Nanobody design against a Chitinophagaceae DUF6984 domain-containing protein

The starting design is a nanobody that sits across several strands and neighboring loops of its target, a DUF6984 domain-containing protein from Chitinophagaceae.

Target sequence: MARPIKEEERALIAYLLTKVKDGQRYAIPDDVESLGEAGIQFTQKGEHAADLVEAEYTDSDGRAVFITLTANDAGALYELDLWKVDFSRLQSYPTPGEIRFEE

Starting nanobody: QVQLVETGGGLVQPGGSLRLSCTASGFIPGLRQENWVRQAPGKGLEWLSSIAAKTGETLYADSVKGRFTISRDNAKNTLYLQMNSLQPDDTAVYFCAKRALLRRGGPRLYWGQGTQVTVSS

Here is the predicted structure of the unmutated complex.
Amino acid sequence: MARPIKEEERALIAYLLTKVKDGQRYAIPDDVESLGEAGIQFTQKGEHAADLVEAEYTDSDGRAVFITLTANDAGALYELDLWKVDFSRLQSYPTPGEIRFEE
Amino acid sequence: QVQLVETGGGLVQPGGSLRLSCTASGFIPGLRQENWVRQAPGKGLEWLSSIAAKTGETLYADSVKGRFTISRDNAKNTLYLQMNSLQPDDTAVYFCAKRALLRRGGPRLYWGQGTQVTVSS
Repeated sequence: MARPIKEEERALIAYLLTKVKDGQRYAIPDDVESLGEAGIQFTQKGEHAADLVEAEYTDSDGRAVFITLTANDAGALYELDLWKVDFSRLQSYPTPGEIRFEE
Repeated sequence: QVQLVETGGGLVQPGGSLRLSCTASGFIPGLRQENWVRQAPGKGLEWLSSIAAKTGETLYADSVKGRFTISRDNAKNTLYLQMNSLQPDDTAVYFCAKRALLRRGGPRLYWGQGTQVTVSS
């Protein structure tokens, strides 16, 4: 079931896109689907085609959280995946200042 | 459905070593990370180690750093955990868990059945 994107999600995605070559071309939808607790599916169309950016942050409980933003085979945003290594709930959603990039 | 099967658990004396294996029954599309996690009796899940599918980069919890080593064999689709200097506090059921990115037709999280490791005199 689609829902409105949250302001914190939009801010994170916009920041991640600043690190993507030609990232301005990717539209951030106003409505998204939740995937698990923190993930987003942007569209039901197409299939995964590219990882746009990979990043991480440290949650407030000290656990690492890995972030991947992807695009589909039509060049649209596909998934935002947040993966907490101990499988526990996110305590704090990341802000741009907390993000580290590994590539 | 792809299944993960852990092997290599058992009873070992303090200071001993064990090598755990996690073999997947097939290909996991979009595999992102492979993990070892354990659950001690009456406790919650404790993450131990991860290896990134794309880069091979590894990460360890402080409690096992220097004693445990995660590795994988891509050709055999098998994940390993070498555990050295085992202590009674390492007694737990050990699980492999694999996280995949969104793909049609598959789950984003795969768990094994777990294998018991008991460290006792």

Numbering runs sequentially along each chain, without an antibody scheme. The binder's Arg32, Lys54, Arg99, Arg104 and Arg108 pair with acidic target residues. Leu101 and Leu102 in its CDR3 loop lie on the strands, while its Asn35, Val37, Ala97, Leu109 and Trp111 surround target Phe87. All structures are predicted, and each swap's effect is inferred from those predictions rather than measured. Each mutant is built on, and compared with, the best design so far.

1. What does G30Y do in CDR1? The mutant ranks far better and is carried forward. Gly30 has no steady contact, whereas tyrosine rests against target His48 and hydrogen bonds to its backbone. The ring probably helps by covering surface that glycine cannot reach.

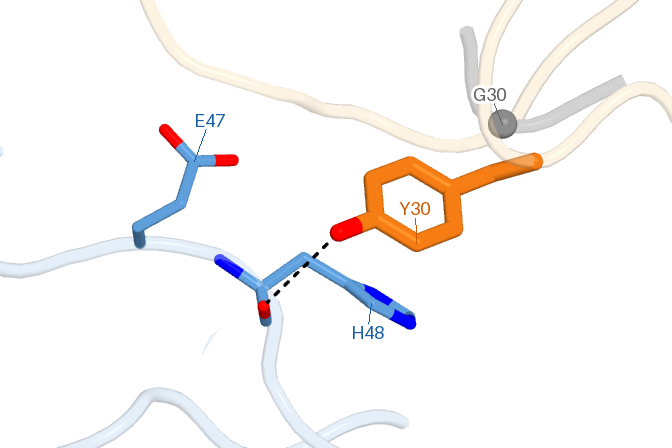
G30Y beside target Glu47 and His48, with old side chains in gray, new ones in orange and target residues in blue. These views use one predicted model apiece and draw its polar contacts as dashes; some don't hold up in repeat predictions, and the text doesn't count them.

2. How does R103N+R108E fare in CDR3? It ranks far worse. Asn103 gains hydrogen bonds to target Glu47 and His48, but Glu108 gives up arginine's contacts with target Leu35, Glu79 and Asp81, and the binder shifts. Placing an acid where two salt bridges stood is a likely cost, though the swaps are not separated.

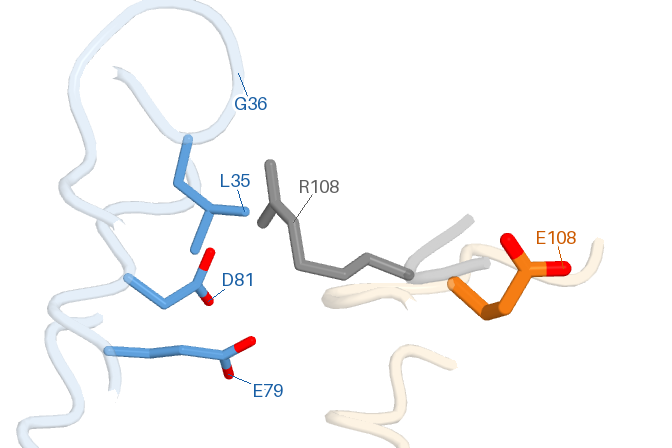
R108E near target Leu35, Glu79 and Asp81.

3. What follows from R99K, which keeps the positive charge? The design ranks far worse. Arg99 pairs with target Asp81, hydrogen bonds to the backbone of target Leu82 and leans on target Trp83. The lysine mutant cannot be placed reliably, so its contacts offer no explanation.

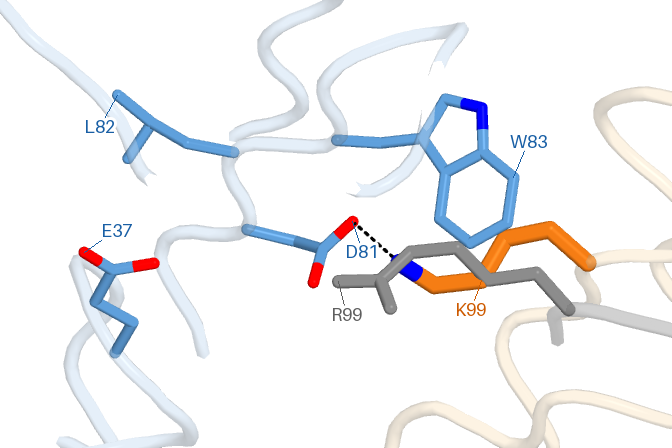
R99K near target Asp81, Leu82 and Trp83.

4. Where does R32L+L101I land? Far worse in the ranking, with no dependable position on the target. Leucine cannot replace Arg32's salt bridge to target Glu54 or hydrogen bond to target Thr68, and isoleucine reshapes a side chain lying on target Thr68 and Asp81. Either swap could be responsible.

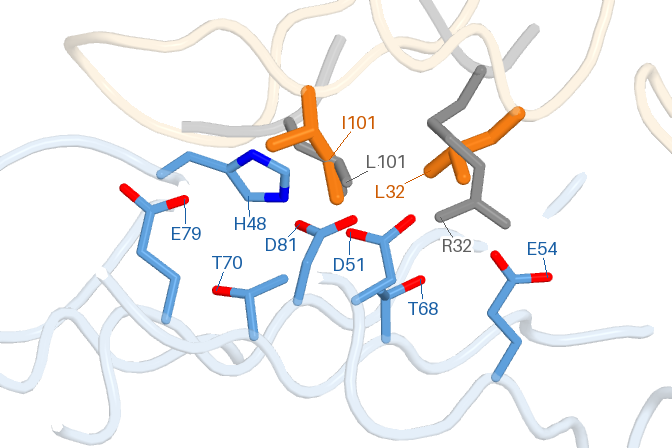
R32L+L101I near target Glu54, Thr68 and Asp81.

5. What happens with Y30F? The ranking stays about level, and Tyr30 is retained. Phenylalanine loses the hydrogen bond to the backbone of target His48 but still lies against that residue, suggesting that the ring matters more than the hydroxyl.

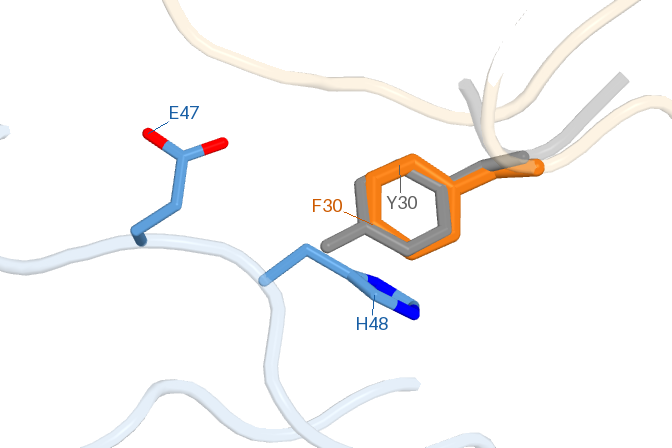
Y30F beside target Glu47 and His48.

6. And with Y30F+L59E? This mutant ranks worse. Since Y30F alone is neutral, the CDR2 swap is the likely cause. Glu59 touches target Val85 just as leucine does, but a carboxylate probably suits that nonpolar neighbor poorly. Binder Arg108 also loses its salt bridge to target Glu79.

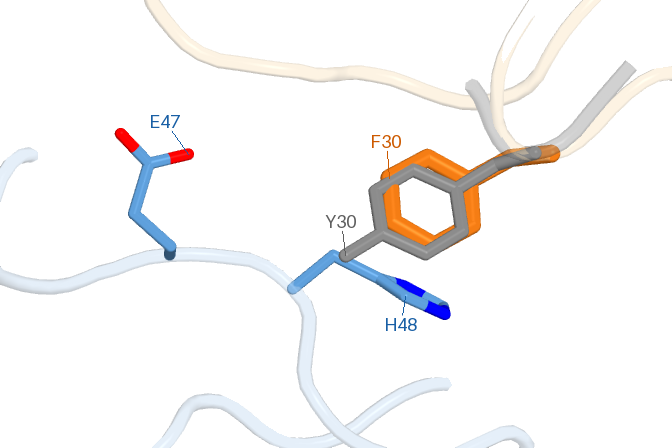
The Y30F swap of this pair, with target Glu47 and His48.

7. How does Y30H+L109I compare? It ranks far worse. His30 only grazes target His48, and although Ile109 sits more closely on target Phe87, binder Leu102 slips off target Gln41 and Tyr78. The smaller, more polar ring may be a poor substitute for tyrosine, but neither swap is tested alone.

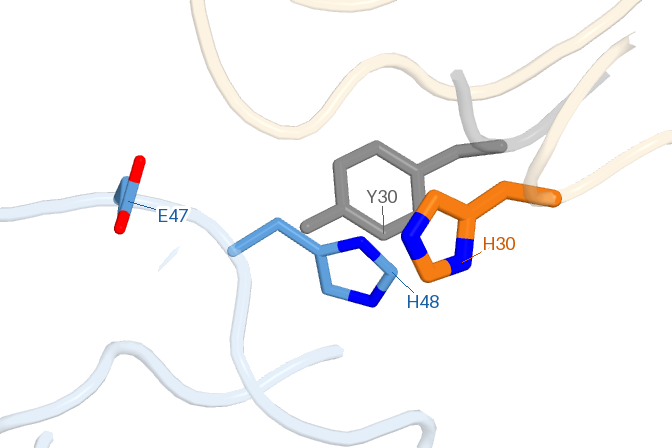
Y30H beside target Glu47 and His48.

8. What comes of L101E+R108Y? A far worse ranking, and no trustworthy placement. Leu101 lies against target Asp81, and Arg108 pairs with target Glu79 and Asp81. Adding an acid while removing a base plausibly works against this negative patch.

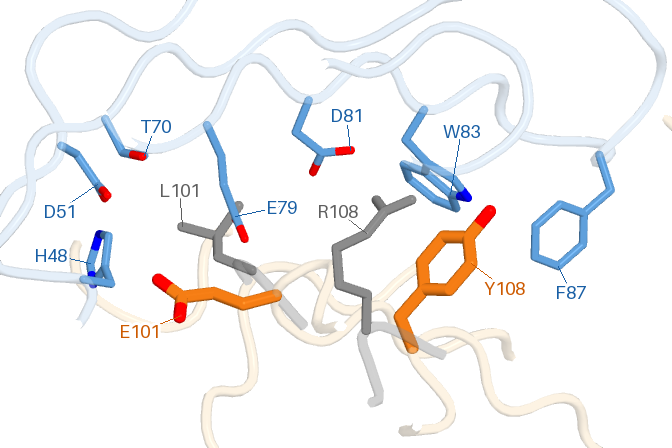
L101E+R108Y near target Glu79, Asp81 and Trp83.

9. What is the effect of L102A+L109I? The pair ranks worse. Leu102 nestles against target Gln41, Tyr78 and Glu79, with a backbone hydrogen bond to the last; alanine merely brushes target His48. Ile109 meets target Phe87, but binder Asn35 and Val37 lose it. Lost packing at either site could contribute.

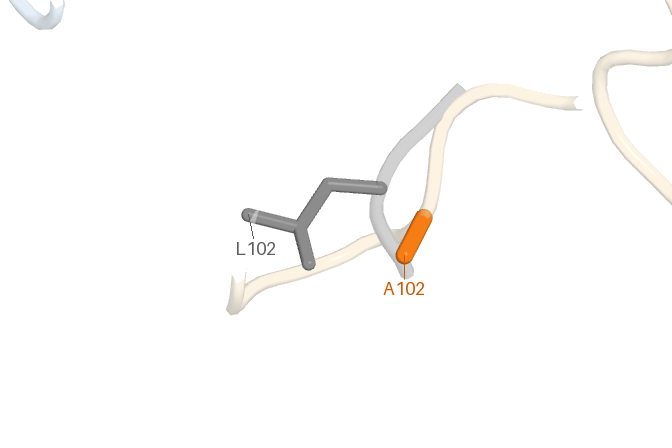
L102A, with the old binder laid onto the new pose and no target residue close enough to draw.

10. How does R99Y+L102G turn out? It ranks worse. Tyr99 stays on target Trp83 but trades the salt bridge with target Asp81 for a hydrogen bond and packing. Gly102 loses leucine's contacts with the strands. A new salt bridge from binder Arg103 to target Glu47 apparently does not compensate.

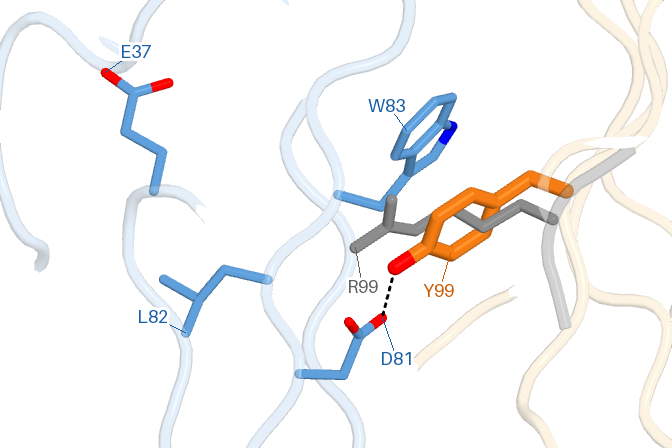
R99Y near target Asp81, Leu82 and Trp83.

11. What about L101K? The mutant ranks far worse, and its position on the target is uncertain. Leu101 rests on target Thr68 and Asp81. Despite the acids nearby, this spot seems to favor leucine's nonpolar shape over a positive charge.

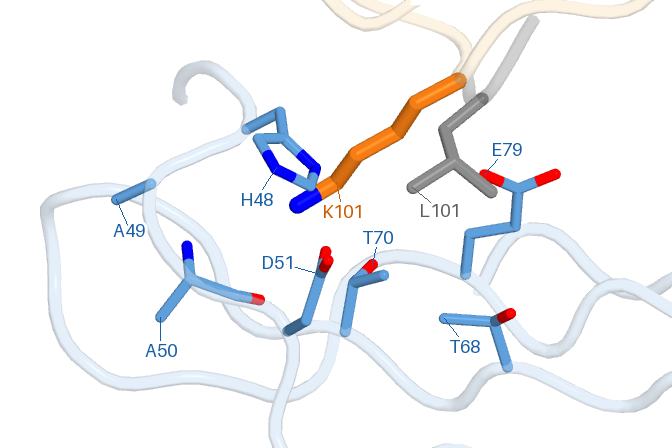
L101K laid onto the earlier design's pose, near target Asp51, Thr68 and Glu79.

12. Where does R32K+E57R land? It ranks better, and both swaps are kept. Lys32 gives up the hydrogen bond to target Thr68 but pairs with target Asp51 as well as Glu54. Where Glu57 has no steady partner, Arg57 forms salt bridges with target Glu56 and Glu102. Both plausibly improve the charge match, though their shares are unknown.

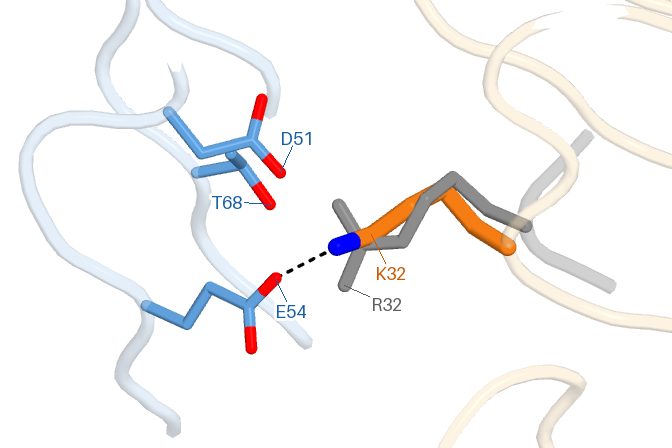
R32K near target Asp51, Glu54 and Thr68.

13. What does Y30S+L109I do? The result ranks far worse. Serine scarcely reaches target His48, consistent with a need for a large ring there. Ile109 contacts target Phe87 while binder Asn35 and Val37 leave it, and binder Lys54 parts from target Glu54. Both swaps may contribute.

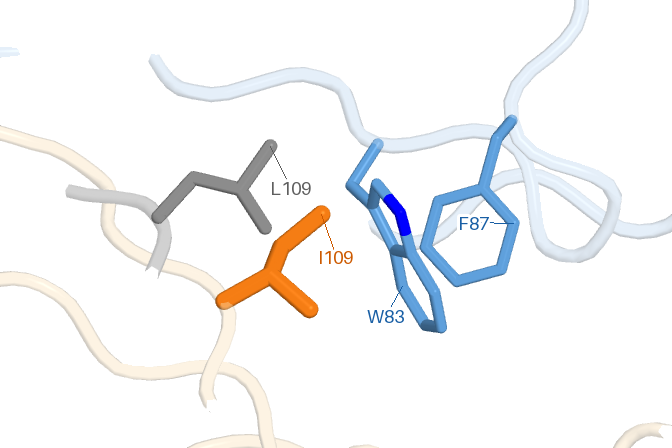
L109I beside target Trp83 and Phe87.

14. How does Q33W+R99K fare? It ranks better and becomes the best design so far. Gln33 touches target Phe66, whereas the broad tryptophan ring spans target Phe66 and Trp83. Lys99 keeps arginine's salt bridge to target Asp81 and contact with target Trp83. R99K alone ranks far worse in an earlier background, so the aromatic packing is a plausible source of the gain, and lysine's effect seems to depend on its surroundings.

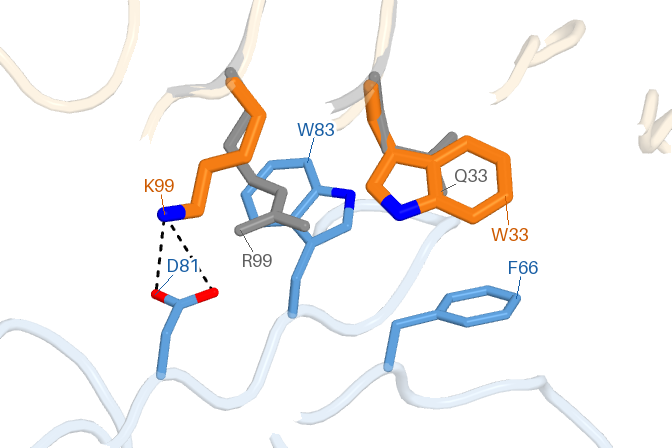
Q33W+R99K near target Phe66, Asp81 and Trp83.

15. What happens with L102F+R108N? The design ranks worse. Phe102 keeps its place on target Leu35 and Gln41 and the backbone hydrogen bond, but loses packing against target Tyr78 and Glu79. The short, neutral Asn108 loses both target Leu35 and the salt bridge to target Asp81. Either loss could explain the drop.

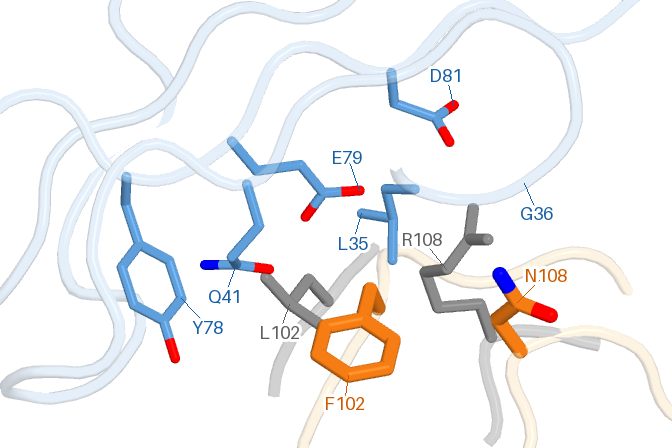
L102F+R108N near target Leu35, Gln41, Tyr78, Glu79 and Asp81.

16. What follows from R57W? This single swap ranks far worse. Tryptophan still lies against target Glu56 and Glu102 but cannot form arginine's salt bridges with them. These acids appear to reward positive charge more than bulk.

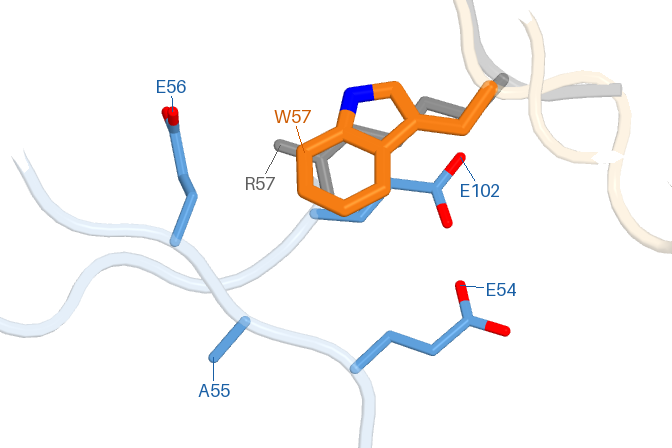
R57W near target Glu56 and Glu102, with the old binder laid onto the new pose.

17. How does K32E+R108E compare? It ranks far worse. Salt bridges to target Asp51, Glu54 and Asp81 disappear, and both new glutamates sit close to target Asp81. Lost attraction and added repulsion probably outweigh Glu32's hydrogen bond to target Thr68.

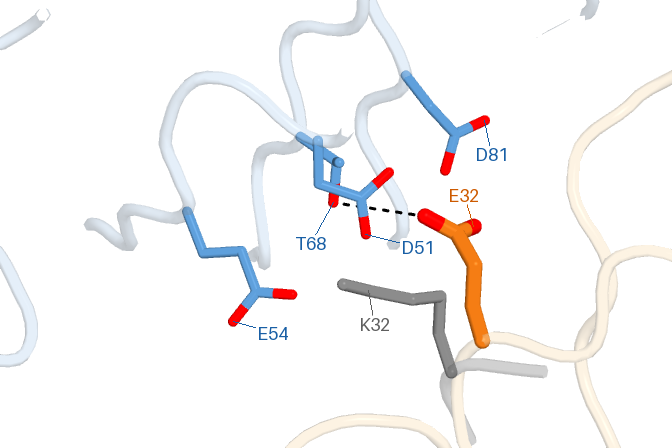
K32E near target Asp51, Glu54, Thr68 and Asp81.

18. What comes of Y30F+L101S? A worse ranking. Phe30 stays against target His48, but Ser101 only skims the surface where leucine presses on target Thr68 and Asp81. Given the earlier neutral result for Y30F, the lost leucine packing is the likelier cause.

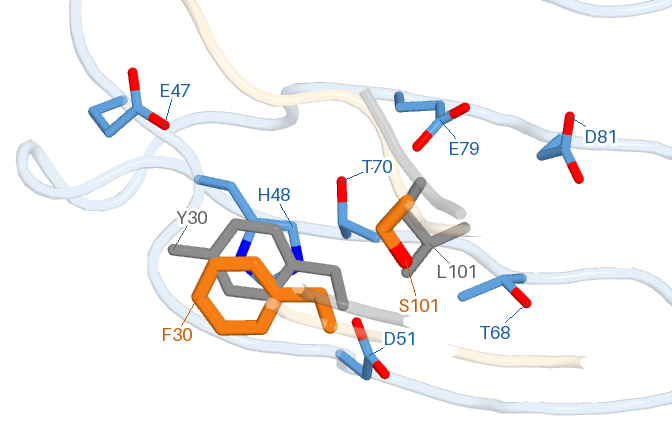
Y30F+L101S near target His48, Thr68 and Asp81.

19. What is the effect of W33L+R108F? The mutant ranks far worse. Leu33 still touches target Phe66 and Trp83, though with a smaller side chain. Phe108 settles on target Trp83, leaving target Leu35 and the salt bridge to target Asp81. The lost charge fits the other swaps at binder position 108, but losing tryptophan may also count.

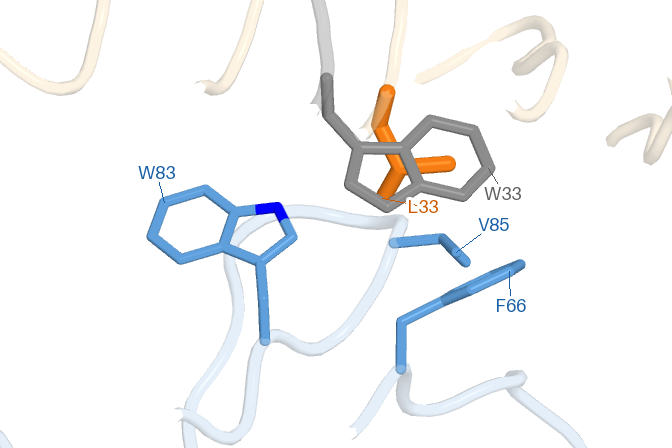
W33L near target Phe66, Trp83 and Val85.

The best design overall is mutant 14, carrying G30Y+R32K+Q33W+E57R+R99K. It ranks far better than the start, and its interface is predicted with confidence.

Final nanobody: QVQLVETGGGLVQPGGSLRLSCTASGFIPYLKWENWVRQAPGKGLEWLSSIAAKTGRTLYADSVKGRFTISRDNAKNTLYLQMNSLQPDDTAVYFCAKKALLRRGGPRLYWGQGTQVTVSS

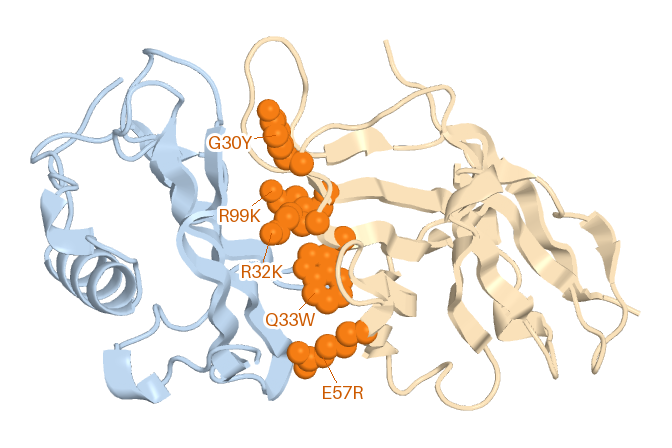
The final complex, with the target in pale blue, the binder in pale orange and side chains that differ from the start as orange spheres.

The predictions favor a binder that meets this target's acids with positive side chains: Lys32 at target Asp51 and Glu54, Lys54 also at target Glu54, Arg57 at target Glu56 and Glu102, and Lys99 and Arg108 at target Asp81. Lysine and arginine are not freely interchangeable, as binder position 99 shows.

They also favor close packing among those charges: tyrosine or phenylalanine at binder position 30 against target His48, Trp33 across target Phe66 and Trp83, and leucines at binder positions 101 and 102 on the strands. The best design keeps Leu59 beside target Val85 and a largely nonpolar cluster around target Phe87. The predictions disfavor mutants with acids at binder positions 32, 59, 101 or 108, without the positive charge at 57 or 108, with small side chains at 30, 101 or 102, or with lysine at 101, although many of these swaps are seen only in pairs.